# Mutating a nanobody against a Chitinophaga DUF4105 domain-containing protein

Target sequence: MRCLLFLLLPLSAFSQTPTVHVIVALCDNANQGIVKVPARIGNGQDPANNLYWGCGYGVKTFLKKQPEWQFLRLIQHPKPYIPERIIFKHRTTGVHLVADAYDGAYMKTALTDFLQYAGGHQKHRIENIPAGGEARLICFVGHNGLMDFSLAQFPRKTDTLKREVAIFACASRPYFYDAIRQTGATPLIWTTHLLSPEAYTLDAMLDSWLKKEPHAVTHEKVAQAYHQYQRCGLKGARRLFATGW

Starting nanobody (both chains numbered sequentially): EVQLVESGGGVVQPGGSLRLSCAASGFTLSKRIMSWVRQAPGKGPEWVSSILPRKDPTLYADSVKGRFTISRDNSKNTLYLQMNSLRPEDTALYYCARDAFPFRPFLDYWLSEHSSQGTLVTVSS

Co-folded model of the target and the binder:
């Protein structure tokens, strides 16, 4: 009994790969306080053409082109306010990535769900993939909706599990600071300035996180990706992103 | 109808100070990203400073950090730029801008579409 239990306990404790859960708030000229973009890419109800999703540097399209990410499934309308969900598996680590495209008119819902997941709330499974509050890295991509509105309350940490967050939105650090502290999650990457939150920075951060690199290396890789695509100068790109508090 | 009216420019010696004002109408200034943009003669637009909505974080170009201060008065729907320790390279036409990003080509697009006259700052001995 004890010898068998000893052998089973170590094996059981080593059973699960982590999940990355990405919340994308679709760019929406009509419903968000943004610099307007061309109408075709700024329709928050049209994921296929949207700047942050179906467009060339959107999360869906960009990640489908990356050889390290195996496309598994595209799901239409898993919820009324989520037009599209995409699921990837990382080829070398087996880590699953779930990305949800939120209707741009539902920015408050997207931010509420993001903070809930960061605090360990809304734990669920998508086809046996641990998701929501069961994810270990929760990412937000899109407009910083906390520029447009406040939230009455922030979710508190609901468990003892460690989670990281990344927030690819304009000036996300000063706006999300108190909220993320309440959730108990650790900020991996967030921003101190205005940016275009296109998927090459998300991808660079994911590469580093999957390799379990130090936060300083992750920061440098994100800055280099942003400079490579934006041609904005590496010194400025390094100042744009922050890691930690 | 959105309108932005800049004022407060003038001629000042190096080391001097000026305070620029931008009166906004047709929208609530505190709910938008508001920026100062300048254009020196024969040059493209240069982002100077921004103030972000609600929590009012401020952002500055490296060339003006420590010398310039952006602020707003929500009761007057007015944006300000306090400019201290002025230098000849600060000579430019200054505009306030709603929703301007600090990057080209956004500044180039913004310049081609803006309708305000700006306010001229000349720093010379």
């Amino acid at each position: 009994m004890r010898c068998l239990l000893f052998l089973l306990l170590p094996l059981s404790a080593f059973s699960q790969t982590p999940t990355v859960h990405v919340i994308v708030a679709l760019c929406d000229n009509a419903n968000q306080g943004i610099v307007k973009v061309p109408a075709r890419i700024g329709n928050g109800q049209d994921p296929a053409n949207n700047l942050y999703w179906g467009c060339g540097y959107g999360v869906k399209t960009f990640l489908k082109k990356q050889p390290e990410w195996q496309f598994l499934r595209l799901i239409q309308h898993p919820k009324p306010y989520i037009p599209e969900r995409i699921i990837f598996k990382h080829r070398t680590t087996g880590v699953h990535l779930v990305a949800d495209a939120y209707d741009g008119a539902y920015m408050k819902t997207a931010l509420t769900d993001f903070l809930q997941y960061a605090g360990g709330h809304q734990k669920h499974r998508i086809e046996n993939i641990p998701a929501g509050g069961e994810a270990r890295l929760i990412c937000f991509v899109g407009h910083n909706g906390l520029m447009d509105f406040s939230l009455a309350q922030f979710p508190r940490k609901t468990d003892t599990l460690k989670r990281e967050v990344a927030i690819f939105a304009c000036a996300s650090r000063p706006y999300f600071y108190d909220a993320i502290r309440q959730t108990g999650a650790t900020p991996l990457i967030w921003t101190t300035h205005l940016l275009s939150p296109e998927a090459y920075t998300l991808d660079a951060m994911l590469d580093s996180w999957l390799k379990k690199e130090p936060h300083a290396v992750t920061h440098e890789k994100v800055a280099q990706a942003y400079h490579q695509y934006q041609r904005c100068g590496l010194k400025g790109a390094r100042r744009l992103f922050a890691t930690g508090w | 109808e959105v309108q932005l009216v800049e004022s407060g420019g003038g001629v000042v010696q190096p080391g001097g100070s000026l305070r620029l004002s931008c009166a906004a109408s047709g929208f609530t200034l505190s709910k938008r990203i508001m920026s100062w943009v300048r254009q020196a003669p024969g040059k493209g637009p240069e982002w100077v400073s921004s103030i972000l909505p609600r929590k009012d974080p401020t952002l500055y170009a490296d060339s003006v950090k420590g010398r310039f201060t952006i602020s707003r008065d929500n009761s007057k729907n007015t944006l300000y730029l306090q400019m201290n320790s002025l230098r000849p390279e600060d000579t430019a036409l200054y505009y306030c801008a709603r929703d301007a990003f600090p990057f080209r080509p956004f500044l180039d697009y913004w310049l081609s579409e803006h309708s305000s006259q700006g306010t001229l700052v000349t720093v010379s001995s």

All structures and changes in binding described here come from computation, and none is an experimental observation.

## Step 1

Q: What does K55I/L59Y/A100M do in the starting nanobody?

A: Predicted stability is essentially unchanged, so the starting design remains the incumbent. I55 rests on target Y175 as lysine did. Y59 trades contact with target L194 for packing and a hydrogen bond at the backbone of target T192, possibly an even exchange. Position 100 stays peripheral.

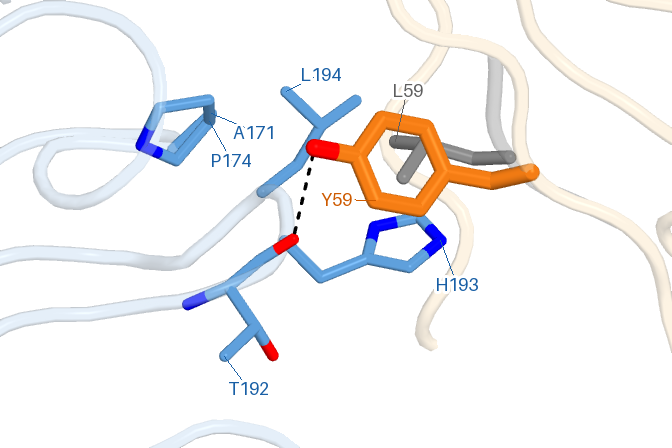
L59Y near target T192, H193 and L194, with the old side chain gray, the new one orange and target residues blue. Throughout, dashed lines are the polar contacts of just the one model drawn; the text counts only contacts that most of the models share.

## Step 2

Q: How does I33V/P53K/P102W/F103D fare?

A: It is predicted to destabilize the complex greatly and is dropped. The original residues cover target M147, L194 and L195. Charges may suit this nonpolar surface poorly, but the variant cannot be placed reliably, so the cause is uncertain.

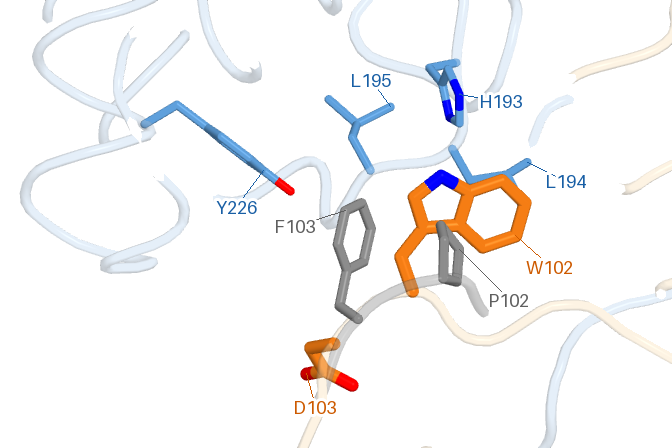
F103D and P102W, overlaid on the earlier pose, near target L194, L195 and Y226.

## Step 3

Q: What happens with R54I alone?

A: The mutation is predicted to destabilize the complex, so R54 stays. Arginine donates hydrogen bonds to the backbone of target L146 and F149. Isoleucine still lies against target M147 and F149, but its side chain cannot form those bonds, which probably explains the loss.

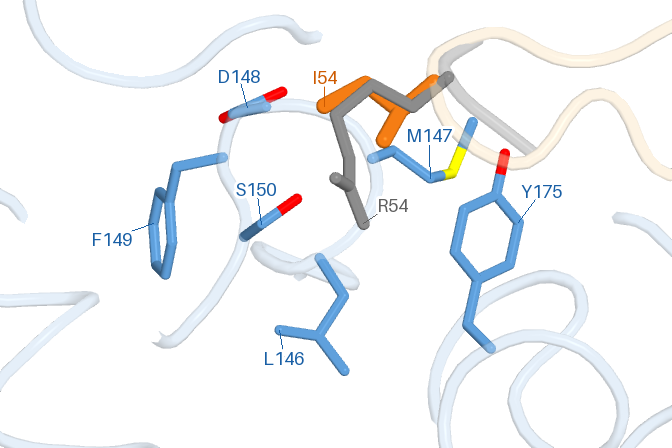
R54I beside the target stretch from L146 to S150.

## Step 4

Q: What is the effect of Y109W?

A: Modelled stability hardly moves, and the incumbent stands. Tyrosine has no lasting contact, and the larger tryptophan only grazes target K36.

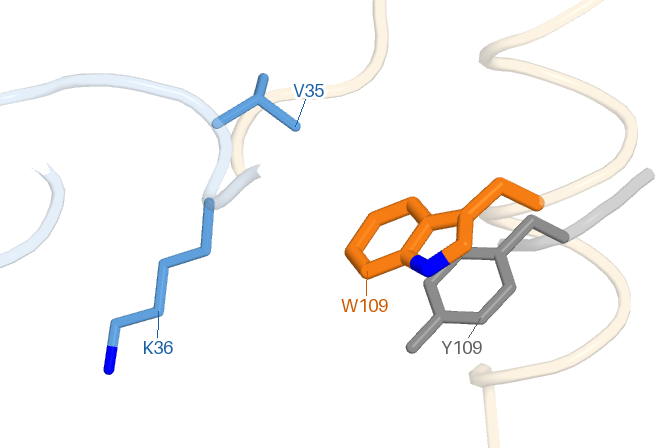
Y109W near target V35 and K36.

## Step 5

Q: What comes of I33P/F101I/P102F/F103A?

A: The prediction is a tie, and the set is not kept. F102 gains backbone hydrogen bonds to target L194 and Y226, while A103 meets target Q230. However, positions 33, 101 and 103 give up target M147, V35 and L195, respectively, so gains and losses may cancel.

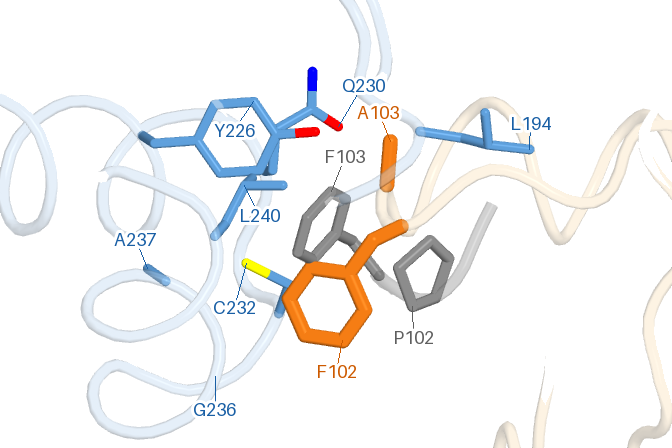
P102F and F103A near target L194, Y226 and Q230, with the old binder overlaid on the new pose.

## Step 6

Q: How does the complex respond to P105E?

A: Its computed stability stays level, and proline is retained. Neither side chain engages the target consistently.

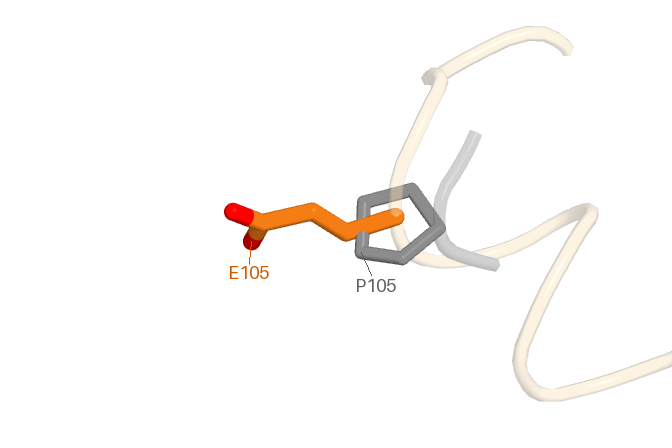
P105E, with no target residue near enough to draw.

## Step 7

Q: What does P53L/R54Y/D99Y do?

A: It is predicted to destabilize the complex severely and is discarded. In the incumbent, P53 and R54 sit on target M147 and hydrogen-bond nearby, while D99 touches target V35. Losing arginine plausibly contributes, as in step 3, but the variant has no dependable structure to confirm this.

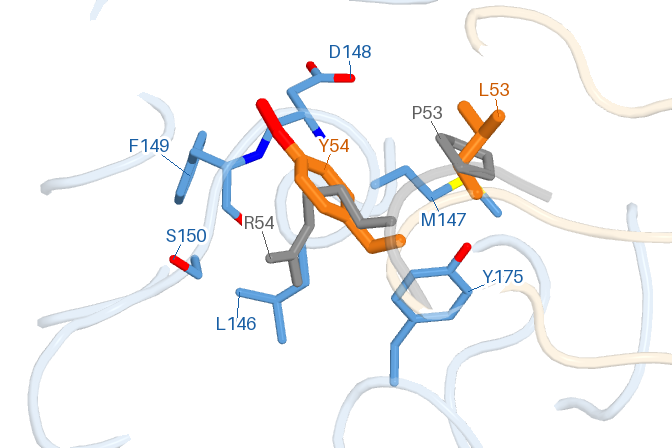
R54Y and P53L near target M147, F149 and Y175.

## Step 8

Q: And L52I/P53G/P57G/P102L?

A: A large destabilization is predicted, so the incumbent holds. The replaced residues lie against target M147, P174, Y175 and L194. Removing rigid prolines may loosen the binding loops, though the new contacts cannot be modelled with confidence.

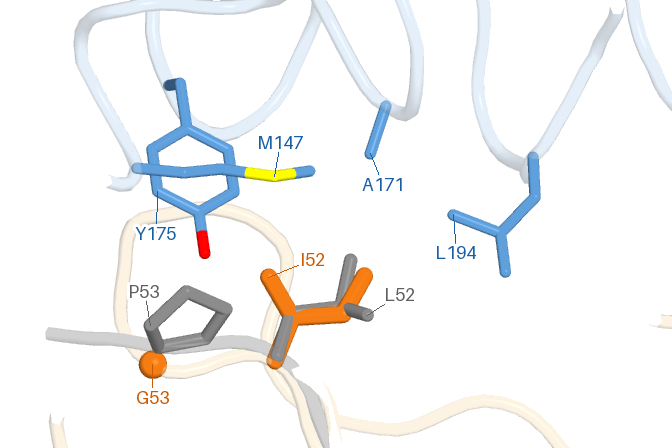
L52I and P53G, superimposed on the earlier pose, near target M147, Y175 and L194.

## Step 9

Q: What follows from F101I/P105R/Y109W?

A: This set is predicted to stabilize the complex and becomes the incumbent. Where proline made no lasting contact, R105 forms a salt bridge with target E198 and a backbone hydrogen bond to target Q230. I101 keeps target V35 and L194 and adds L195, although binder F103 leaves target L194. W109 remains marginal. The charge pairing is a plausible contributor, since glutamate at 105 gained nothing, but it is not tested alone.

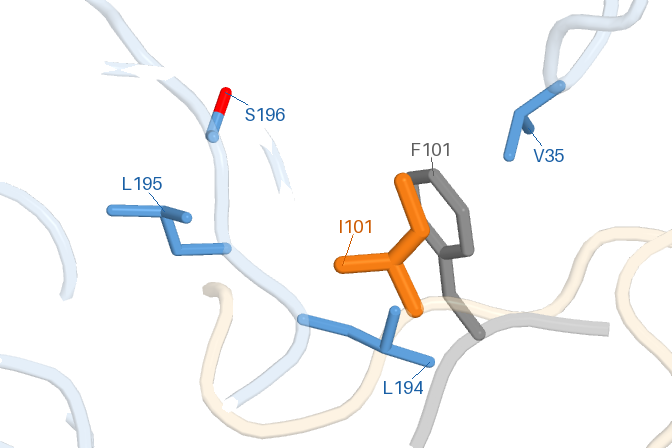
F101I among target V35, L194 and L195.

## Step 10

Q: How does L29V/P57I/F103W/D108E compare?

A: It is predicted to stabilize the complex, and all four mutations carry forward. Position 103 moves from target H193, C232, G236 and L240 to L195 and S196, while I57 adds target P174 to its contact with Y175. V29 and E108 make no persistent contact. Some interactions disappear, including binder R54's hydrogen bond to target F149, so the contacts do not clearly explain the gain.

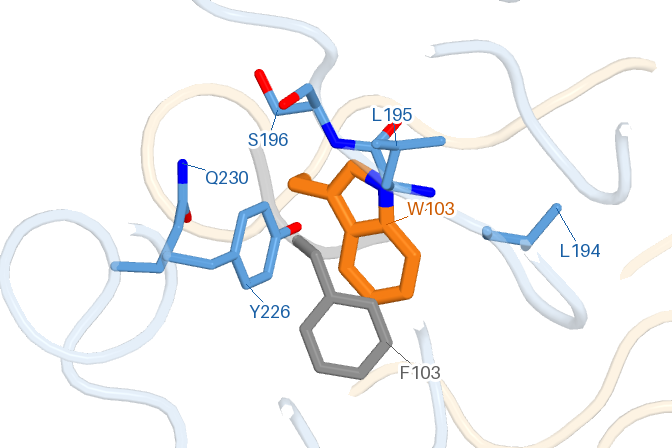
F103W near target L195, S196 and Y226, with the old binder superimposed on the new pose.

## Step 11

Q: What is the result of L59V/A100G/F106I?

A: The combination is predicted to destabilize the complex and is set aside. F106 spans target V37, P38, I41 and L51, whereas isoleucine reaches only V37. Positions 59 and 100 keep their contacts, making reduced coverage of this hydrophobic patch a likely, though unisolated, cause.

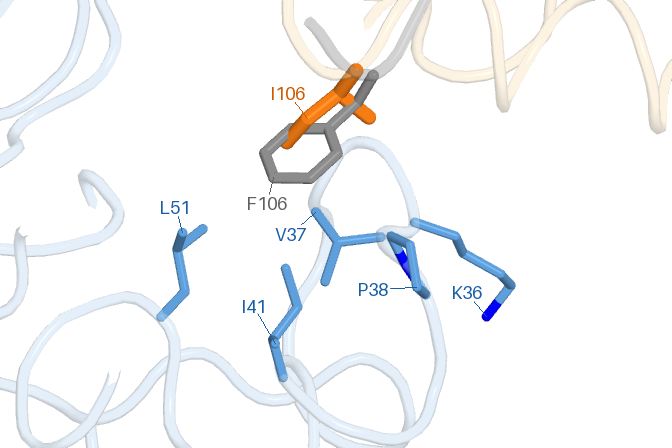
F106I beside target V37, P38, I41 and L51.

## Step 12

Q: What about T58K?

A: No appreciable change is predicted, and threonine stays. Neither residue holds a contact with the target.

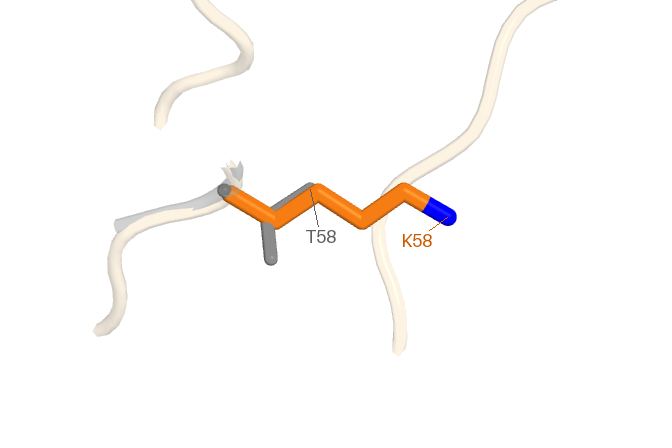
T58K, with no target residue within drawing range.

## Step 13

Q: How does R32S/I33V/R104H turn out?

A: It is predicted to be neutral and is not adopted. H104 lacks arginine's hydrogen bonds to the backbone of target Q230 and R231, V33 only brushes target M147, and S32 loses a faint contact. Binder R54 regains its bond to target F149, which may compensate.

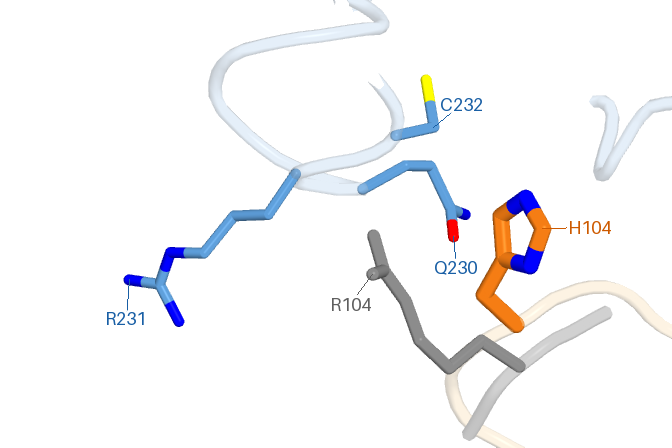
R104H near target Q230, R231 and C232.

## Step 14

Q: What happens with L52I/K55Y/W103L/W109M?

A: The set is predicted to destabilize the complex sharply and is rejected. I52 keeps its partners, Y55 gains a hydrogen bond to the backbone of target P174, and L103 leaves target L195 for L51 and E198. M109 loses target K36, while binder P53 and R54 lose packing against target M147 and S150, respectively. No single mutation can be blamed for such scattered changes.

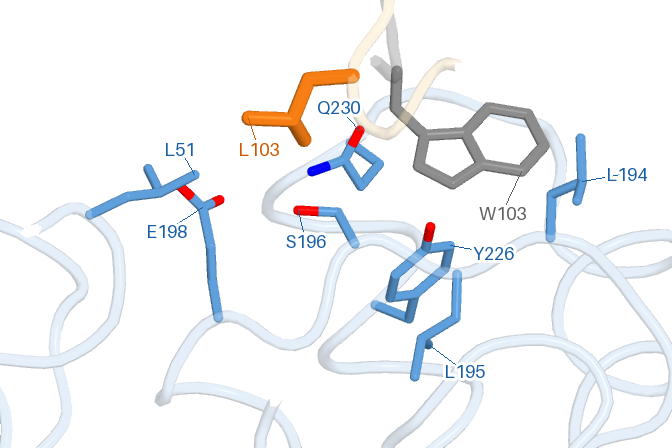
W103L near target L51, L195, S196 and E198.

## Step 15

Q: What is the effect of I33F/L52K/R105E/F106L?

A: Strong destabilization is predicted, leaving the incumbent in place. No trustworthy bound structure emerges, but the old contacts suggest reasons. E105 would face the like-charged target E198, K52 would bring charge to target M147 and Y175, and L106 might cover less of the patch around target V37.

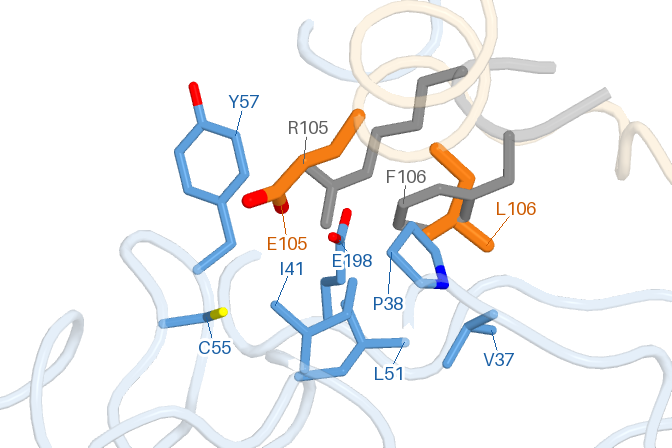
F106L and R105E near target V37, L51 and E198.

## Step 16

Q: What does W103L do alone?

A: It is predicted to stabilize the complex greatly and is kept. Leucine retains target L195 and S196 and adds Q230. Elsewhere, binder I33, F106 and W109 gain target L194, S196 and I41, respectively, suggesting that the smaller side chain lets its neighbours settle closer. The loss in step 14 therefore probably arises from the accompanying mutations or their interplay with leucine.

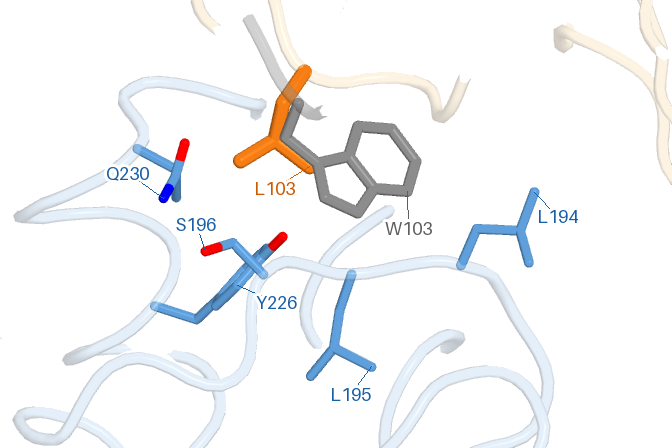
W103L near target L195, S196 and Q230.

## The resulting design

The overall best is the step 16 design, carrying L29V/P57I/F101I/F103L/P105R/D108E/Y109W. Its complex is predicted to be far more stable than the starting one, with a confidently modelled interface.

Final sequence: EVQLVESGGGVVQPGGSLRLSCAASGFTVSKRIMSWVRQAPGKGPEWVSSILPRKDITLYADSVKGRFTISRDNSKNTLYLQMNSLRPEDTALYYCARDAIPLRRFLEWWLSEHSSQGTLVTVSS

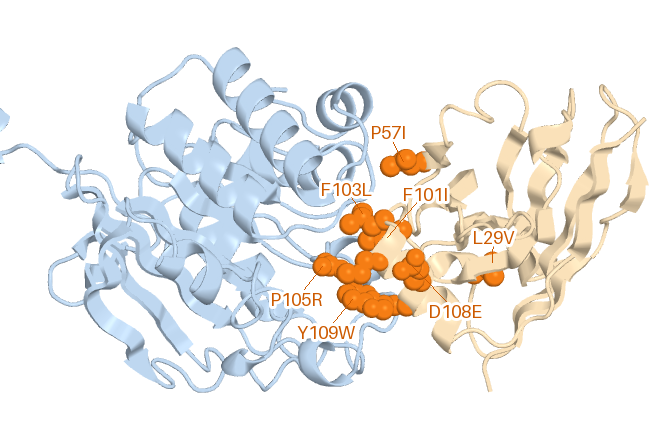
The whole final complex, with the target pale blue, the binder pale orange and side chains that differ from the start as orange spheres.

## What this target wants from a binder

The predictions favor a nonpolar centre, with binder I33, L59, I101 and P102 around target L194, and binder L52 and P53 against target M147 and Y175. At binder position 103, beside target L195, leucine is strongly preferred to tryptophan in the final context. The hydrophobic patch around target V37 appears to suit broad aromatic side chains, supplied by binder F106 and W109, although Y109W alone brings no predicted gain.

Around this centre, the predictions favor well-matched polar partners. Binder R54 donates a hydrogen bond to the target backbone at L146, binder R105 pairs with target E198, and binder D62, never varied, pairs with target R239.

They disfavor replacing binder R54 with a nonpolar residue. On the weaker evidence of combined mutations, they also argue against shrinking binder F106, reversing the charge of R105, putting charges into the nonpolar centre, and replacing P53, which is mutated only in sets with large predicted losses.